# Reading a minibinder's interface with HypA, change by change

Our target is the hydrogenase maturation factor HypA from Acidobacteriota.

Target sequence: MHEMAIAESVFEIAFAEAEKHASAKIRKIKLSIGEFSGVVRDALEFAFEVLKPGTAAENVEIEIEVVKMKTFCPKCGESECGLSDIRLKCDGCSGPLEVTAGREMQVDYIDLDDGV

Starting minibinder: GLSIEEAVERAKEIIENELGGVEVEVVSIDDDEAEFEAKSEDAEVEAELSRDEDGDFRLIMRFRKKSGSIIIYFHTFSDGRVRIKIFFSKPLRV

Predicted structure:
């Protein structure tokens, strides 16, 4: 599962940081996931639940922020659109649009408890 | 609560652990605040320590990697516990 591999990669990052800090417990991970990223939010949440038991992240809170798709027309400027609006042509000049947001897949921050 | 002197010693230990045992320079110190600098082959750190309204200390460390990436660590010293928040300036590869 694509989302399982993503969740594994996120935990690898978090575990590496926890090892630097006396094998701290991972309290929270915040992610930004673009709605045009190809990642299904519910599948990713399920993947995290499958991977938590028996790890430094067993009781982790996962926060996923979904980032809306944004496009840019070099002539007319930036706009927002949802997945249902994937025409990729500017309404003002009919020129091609560049996707400038909505493909994110990133860890924003990690919270740890050190020294327990 | 911790004294500023005790908090400075804890902050130096934290910075040294992140950089692998390099010397940490205390650049300034007063009753409630301190500033630090440290440098290794792979990174430079600028850090500041301050007492919050609850009397706990917060350490903010900015790690500038050779790659140009910046990682910001926030440490809060609360009743013998250390809480850490790590912010990433660039997307992590997945």
């Amino acid at each position: 599962m694509h989302e399982m591999a993503i969740a594994e990669s996120v935990f690898e990052i978090a575990f590496a940081e926890a090892e630097k800090h006396a094998s701290a417990k991972i309290r929270k991970i915040k992610l930004s996931i673009g709605e045009f990223s190809g990642v299904v939010r519910d599948a990713l949440e399920f993947a995290f639940e499958v991977l938590k038991p028996g790890t430094a992240a067993e009781n982790v809170e996962i926060e996923i922020e979904v980032v809306k798709m944004k496009t840019f027309c070099p002539k007319c400027g930036e706009s927002e659109c949802g997945l249902s609006d994937i025409r990729l042509k500017c309404d003002g000049c009919s020129g091609p649009l560049e996707v400038t947001a909505g493909r994110e897949m990133q860890v924003d921050y990690i919270d740890l408890d050190d020294g327990v | 609560g911790l004294s500023i002197e005790e908090a400075v010693e804890r902050a130096k230990e934290i910075i040294e652990n992140e950089l692998g045992g390099v010397e940490v320079e205390v650049v300034s110190i007063d009753d409630d605040e301190a500033e630090f600098e440290a440098k290794s082959e792979d990174a430079e750190v600028e850090a500041e320590l301050s007492r919050d309204e609850d009397g706990d200390f917060r350490l903010i460390m900015r790690f500038r990697k050779k790659s140009g990436s910046i990682i910001i660590y926030f440490h809060t010293f609360s009743d013998g516990r250390v809480r850490i928040k790590i912010f990433f300036s660039k997307p992590l590869r997945v």

Every structure and binding outcome here comes from computation, and nothing has been measured.

## 1. R83Q/F87Y

We begin on the binder's sixth strand. R83 forms a salt bridge with target D111 while lying against the like-charged R27, and F87 rests on target Y109. With R83Q/F87Y, the binder is expected to bind less tightly. The mutant has no reliable placement on the target. Losing the salt bridge could be responsible, but so could adding a hydroxyl at 87.

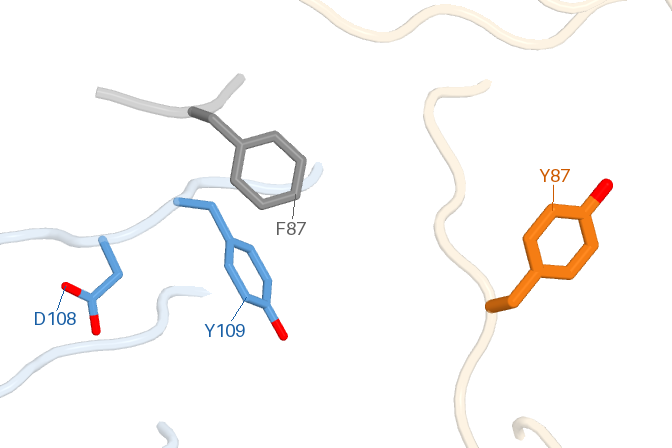
F87Y laid onto the earlier pose near D108 and Y109, with the old side chain gray, the new one orange and target residues blue. These views use one predicted model apiece and draw its polar contacts as dashes; the description keeps to bonds found in a majority of the models.

## 2. E18R

On the binder's first helix, E18 hydrogen-bonds to target H21. With E18R in place, the target is predicted to be engaged worse than by the running best, still our starting design. The pose becomes uncertain. Perhaps a long, positive side chain sits poorly so near target K20.

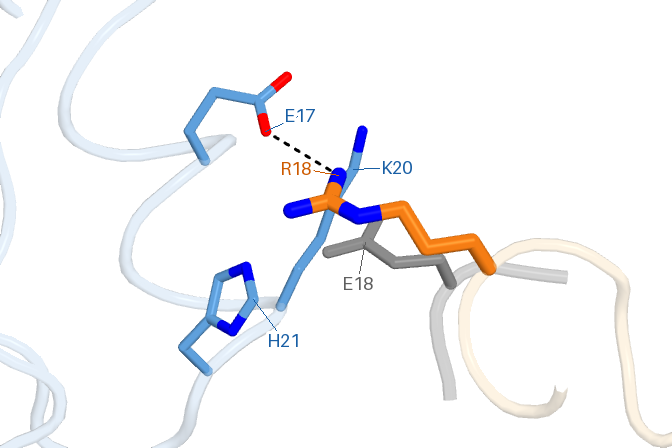
E18R with target E17, K20 and H21.

## 3. P91Y/L92R

In the binder's tail, P91 leans on target Q106, and L92 on target I13 and V107. With the running best as the baseline, P91Y/L92R lowers predicted affinity. No dependable pose emerges. A charge beside that hydrophobic patch may be costly, though we cannot separate it from the tyrosine's effect.

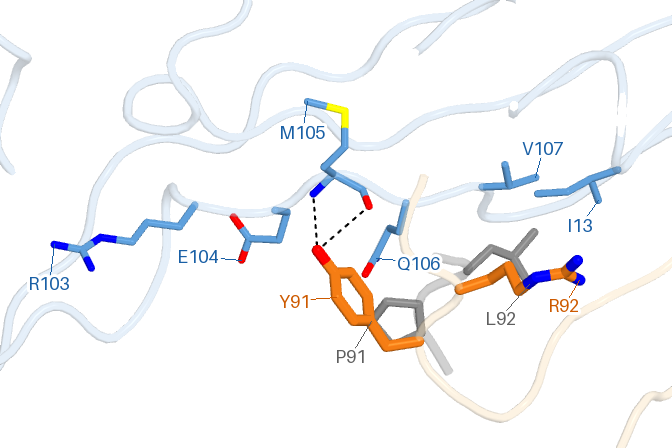
P91Y/L92R with target I13, Q106 and V107.

## 4. P91F

Now the binder's P91, which lies against target Q106, changes alone. With P91F, the binder is expected to bind more tightly, and this becomes the running best. Yet F91 makes no lasting contact with the target, and binder V94 loses its packing with target I6 and S9. The contacts do not explain this gain.

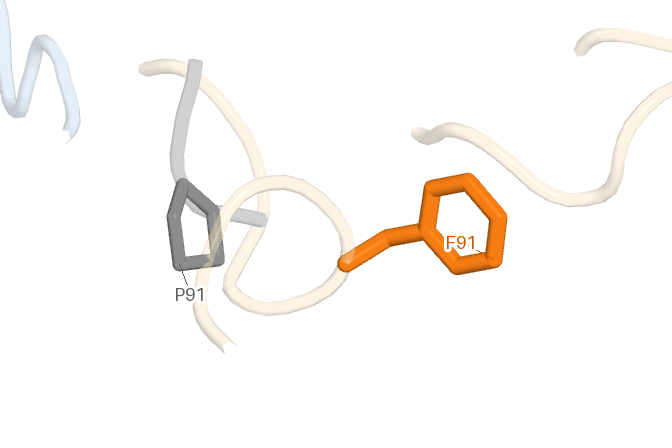
P91F, with the old binder laid onto the new pose and no target residue near enough to draw.

## 5. Y73F/I84M

Y73, on the binder's fifth strand, touches target E17 and hydrogen-bonds to it. Binder I84 sits against target H21 and L112, sharing a backbone hydrogen bond with L112. With Y73F/I84M in place, modelled engagement is worse than for the running best. The pose shifts, neither new residue holds a contact, and binder K85 loses its salt bridge to target D111. The missing hydroxyl is a plausible cause, but methionine may also disturb the strand pairing.

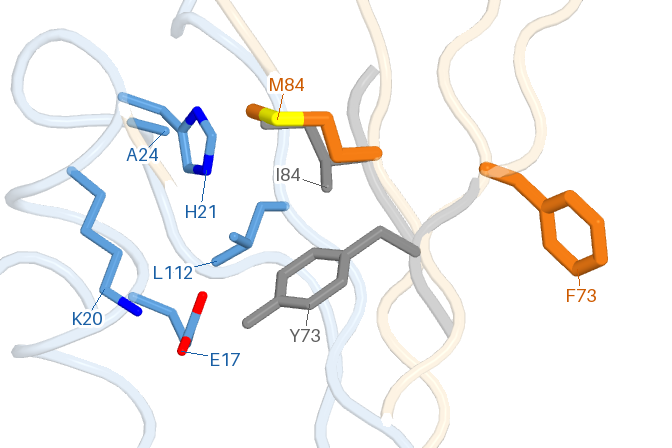
Y73F/I84M with target E17, H21 and L112.

## 6. F88Y/L92I

Binder F88 nestles against target I13, V107 and I110, and its backbone bonds to D108. Binder L92 now only grazes target Q106. Against the running best, F88Y/L92I lowers predicted affinity sharply. We get no trustworthy pose. A hydroxyl may be unwelcome in that hydrophobic patch, although the change at 92 could contribute.

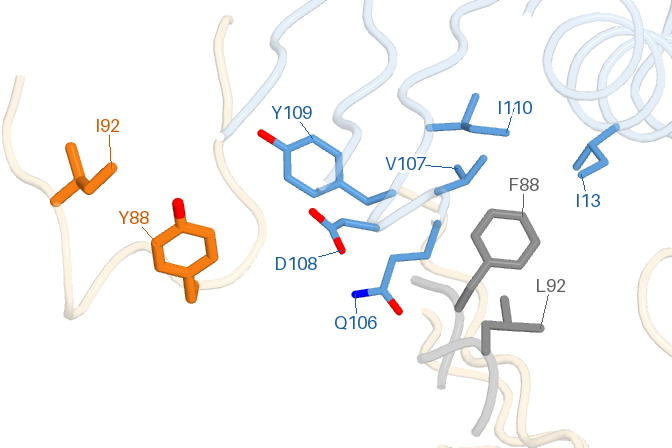
F88Y/L92I laid onto the earlier pose near target I13, Q106, V107 and I110.

## 7. R81K/F87D

At the start of the sixth strand, binder R81 brushes target D114. Further along, F87 rests on target Y109. With R81K/F87D, the binder is expected to bind far less tightly, and its placement is unreliable. I suspect the aspartate, which gives up aromatic packing and brings negative charge near target D108, but this pair cannot establish that.

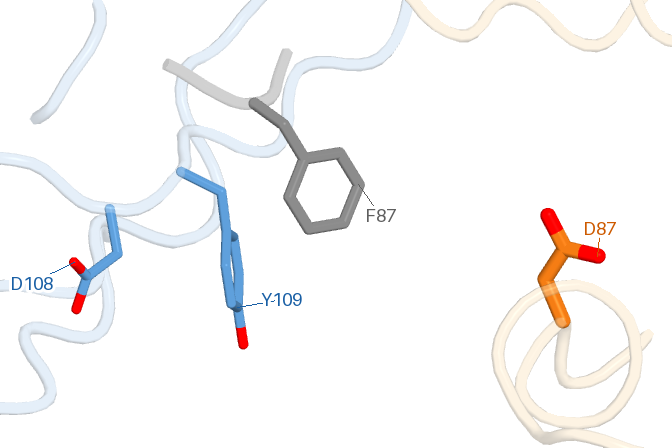
F87D laid onto the earlier pose near target D108 and Y109.

## 8. F57Y/F91L

Neither F57, on the binder's fourth strand, nor F91 in its tail keeps in contact with the target. With F57Y/F91L in place, the target is predicted to be engaged worse than by the running best. The pose is uncertain, and there is no lost side-chain contact to blame. An effect on the binder's own structure is possible.

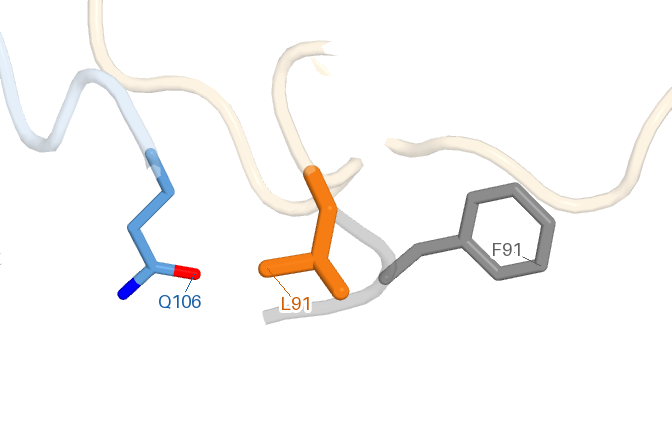
F91L laid onto the earlier pose near target Q106.

## 9. R81M

We return to binder R81 and its light touch on target D114. Relative to the running best, R81M lowers predicted affinity. The mutant finds no convincing pose. So faint a contact explains little, but the target's D111, D113 and D114 make this region acidic, and a positive charge may help from a distance.

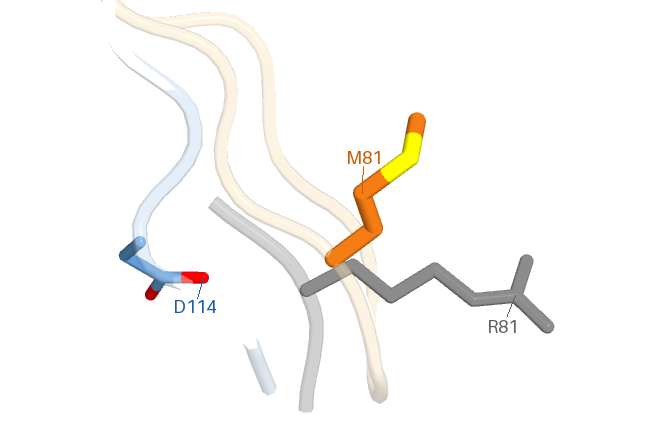
R81M with target D114.

## 10. K85Y/F87R

Binder K85 lies along target Y109 and D111, forming a salt bridge with D111, and its neighbor F87 also contacts Y109. With K85Y/F87R, the binder is expected to bind much less tightly. No pose is dependable. The positive and aromatic side chains have effectively traded places, which suggests that their exact positions matter, though either change could dominate.

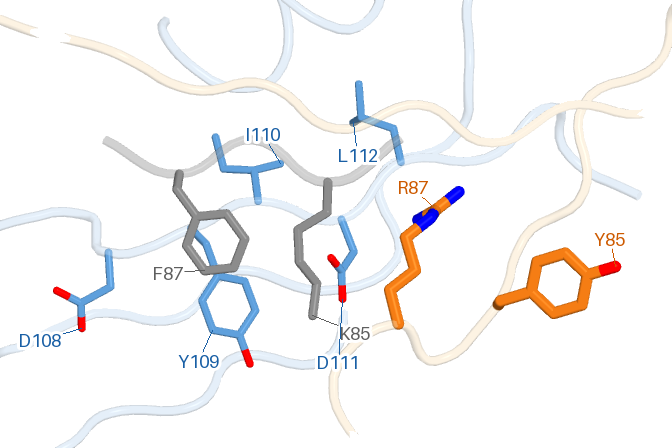
K85Y/F87R laid onto the earlier pose near target Y109 and D111.

## 11. I84T/K85R

Binder I84 touches target H21 and L112 and pairs with L112 through its backbone, while K85 lies on Y109 and bridges to D111. With I84T/K85R in place, the target is predicted to be engaged better than by the running best, so we carry both changes forward.

T84 keeps the backbone bond without the packing. R85 preserves the lysine's contacts, despite approaching target R27. Elsewhere, binder R81 gains a salt bridge to target D113, and binder I86 settles against L112. Threonine suits a strand and arginine suits a carboxylate partner, so together they may seat this strand better.

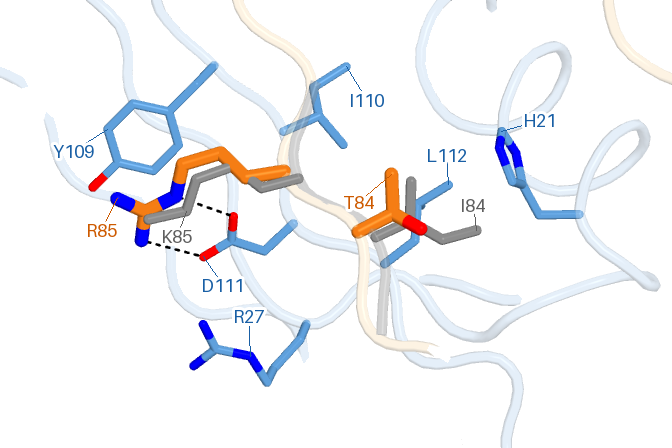
I84T/K85R with target H21, R27, Y109, D111 and L112.

## 12. R81Q/R83W

Binder R81 and R83 now both form salt bridges with target D113. With the running best as the baseline, R81Q/R83W lowers predicted affinity steeply. The mutant cannot be placed with confidence. Neither replacement is charged, so the likely cost is leaving D113 without its partners, though tryptophan's bulk may add to it.

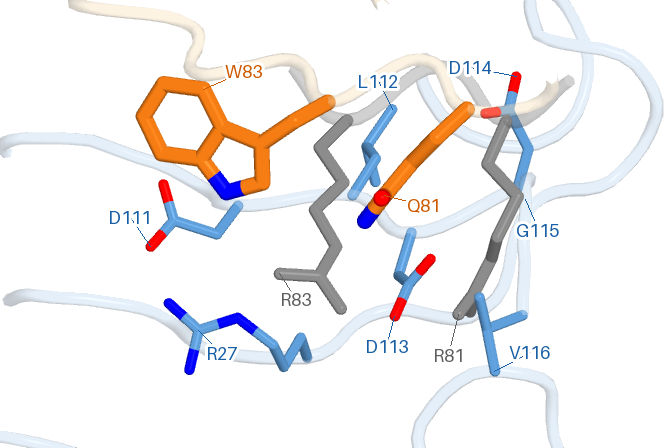
R81Q/R83W with target R27, D111, D113 and D114.

## 13. E18V/L19M

Back on the first helix, binder E18 bridges to target K20 and hydrogen-bonds to H21, but also sits near the like-charged E17. Binder L19 has no persistent target contact. With E18V/L19M, the binder is expected to bind more tightly, giving us a new running best.

V18 only skims K20 and H21, and M19 makes no stable contact. However, binder H75 now hydrogen-bonds to H21, T84 packs against it, and R85 is no longer close to target R27. A small, neutral residue at 18 may relieve repulsion and free H21 for other partners, although M19 could be helping indirectly.

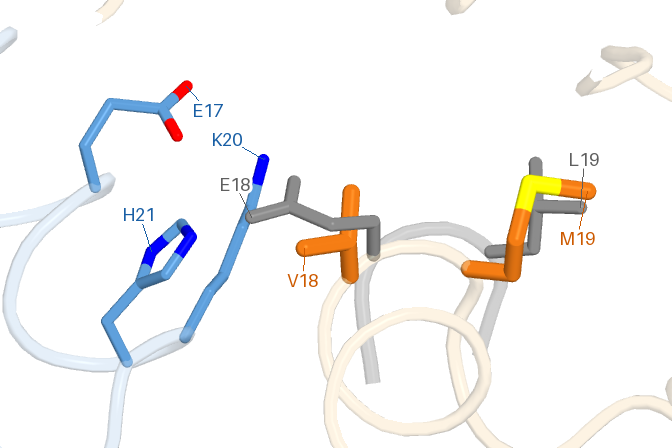
E18V/L19M with target E17, K20 and H21.

## 14. F88L/S89K

Binder F88 covers target I13, V107 and I110, while S89, just past the strand, holds no contact. With F88L/S89K in place, modelled engagement is about as good as for the running best, which we keep. L88 retains only V107 and the backbone bond to D108, and K89 grazes Q106 and V107. The tail may compensate: binder K90 now meets target I13 and bonds to V107's backbone, and L92 reaches target V10.

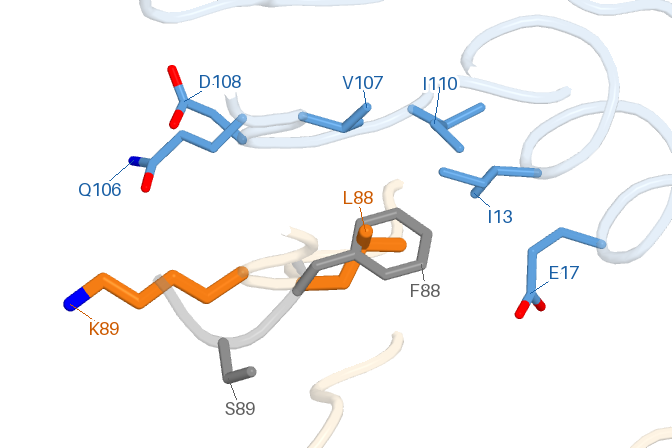
F88L/S89K with target I13, Q106, V107, D108 and I110.

## 15. V18L/F88Y

Binder V18 skims target K20 and H21, and F88 occupies the patch of I13, V107 and I110. Against the running best, V18L/F88Y lowers predicted affinity. Yet L18 packs more fully on K20 and H21, Y88 keeps its predecessor's contacts and hydrogen-bonds to target E17, and binder R83 leans on D113. These added contacts do not explain the loss, though crowding at 18 or the cost of burying a hydroxyl might.

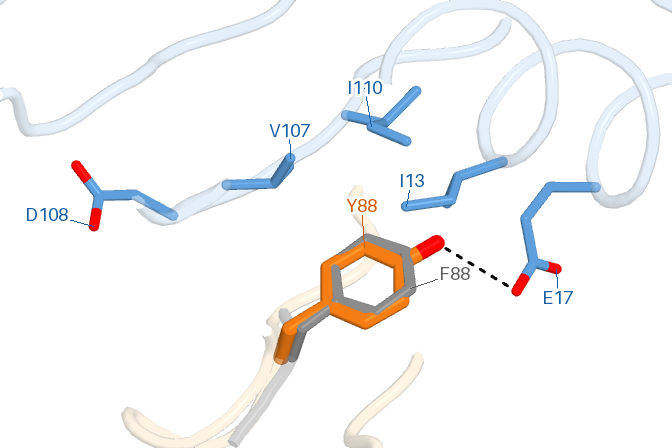
F88Y with target I13, E17, V107 and I110.

## 16. F91R

In the binder's tail, F91 has no regular partner on the target. With F91R, the binder is expected to bind about as tightly, and the running best stands. R91 brushes target R103, M105 and Q106, and binder R10 gains a salt bridge to target D114, without evident benefit. Position 91 apparently need not be aromatic in this design.

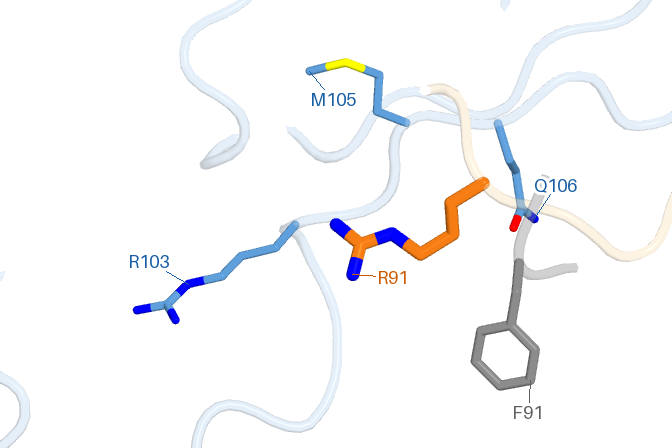
F91R with target R103, M105 and Q106.

## 17. K90R

Next door, binder K90 makes glancing contact with target Q106. With K90R in place, the target is predicted to be engaged about as well as by the running best, so we keep the lysine. R90 has no lasting contact. The charge is conserved, and that light touch probably contributes little.

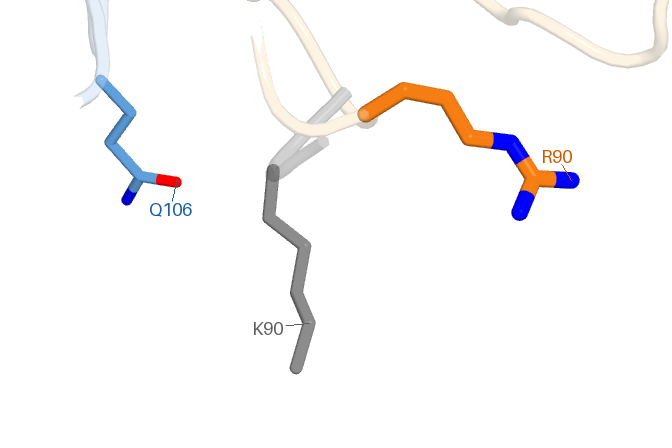
K90R with target Q106.

## 18. R81M/S89K

Binder R81 bridges to target D113 and rests on G115, though it lies near the positive R27. Binder S89 holds no contact. Relative to the running best, R81M/S89K lowers predicted affinity. M81 merely grazes D114, K89 finds no partner, and binder R85 trades one like-charged target neighbor, K28, for another, R27. The lost charge at 81 is the likelier cause, since R81M also fares worse alone in mutant 9.

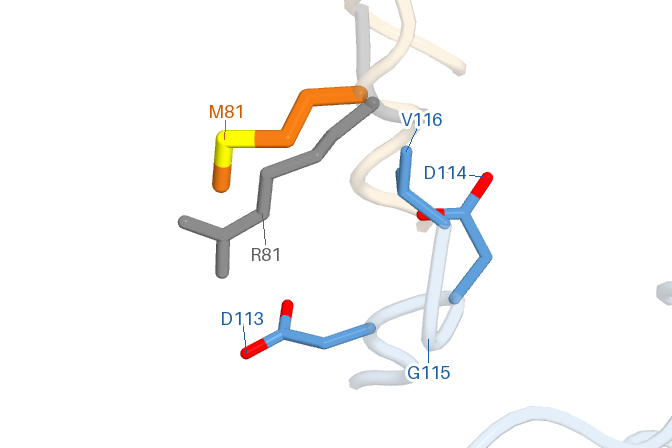
R81M with target D113, D114 and G115.

## 19. N17R/F91R

On the binder's first helix, N17 lightly touches target K20, while F91 in the tail has no consistent contact. With N17R/F91R, the binder is expected to bind about as tightly, and neither change is kept. R17 lies against K20, R91 skims target M105 and Q106, and binder R85 is no longer near target K28. Any packing gained at K20 may be offset by like charges meeting.

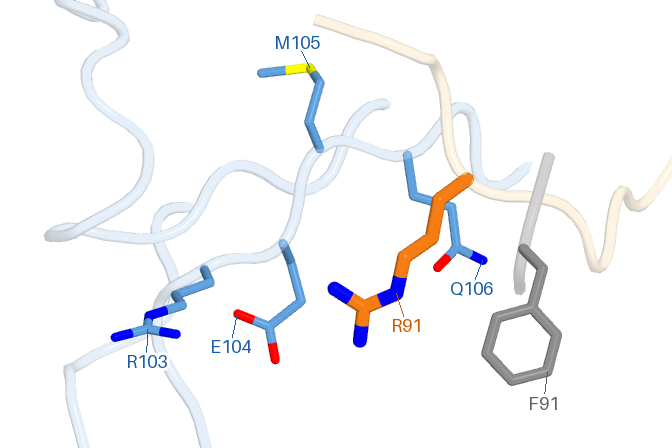
F91R with target R103, M105 and Q106.

Our best design overall is therefore mutant 13, carrying E18V/L19M/I84T/K85R/P91F. It is predicted to bind far better than the starting design, with a confidently modelled interface.

Final minibinder: GLSIEEAVERAKEIIENVMGGVEVEVVSIDDDEAEFEAKSEDAEVEAELSRDEDGDFRLIMRFRKKSGSIIIYFHTFSDGRVRTRIFFSKFLRV

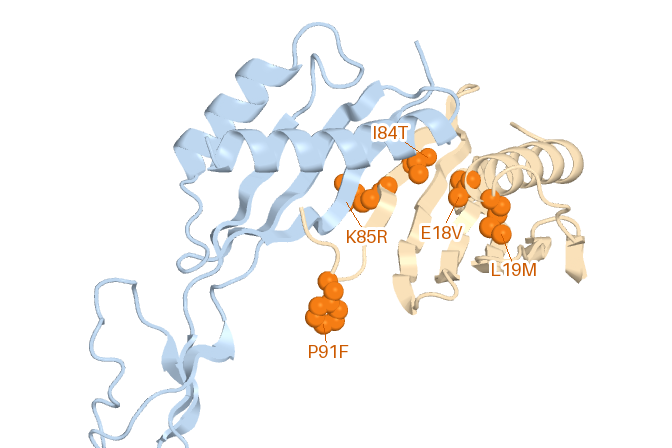
The final complex, with the target pale blue, the binder pale orange and side chains that differ from the start as orange spheres.

So what does HypA want? The predictions favor a binder strand that pairs along the target's, with backbone bonds from binder V82, T84, I86 and F88 to target D114, L112, I110 and D108, respectively. They favor positive side chains facing the aspartates: binder R81 and R83 for D113, and R85 for D111. They also favor hydrophobic packing, with binder I86 against L112, F87 on Y109, and F88 over I13, V107 and I110, where leucine is tolerated alongside S89K.

Against the target's helix, the favored arrangement has binder Y73 hydrogen-bonding to E17, H75 and T84 meeting H21, and a small, neutral residue at 18. Binder positions 90 and 91 accept arginine without predicted gain.

The predictions argue against removing the charge at binder position 81 or placing arginine at 18. More tentatively, because these changes come only in pairs, they discourage neutralizing 83 or 85, replacing F87, dropping Y73's hydroxyl or adding one at 88.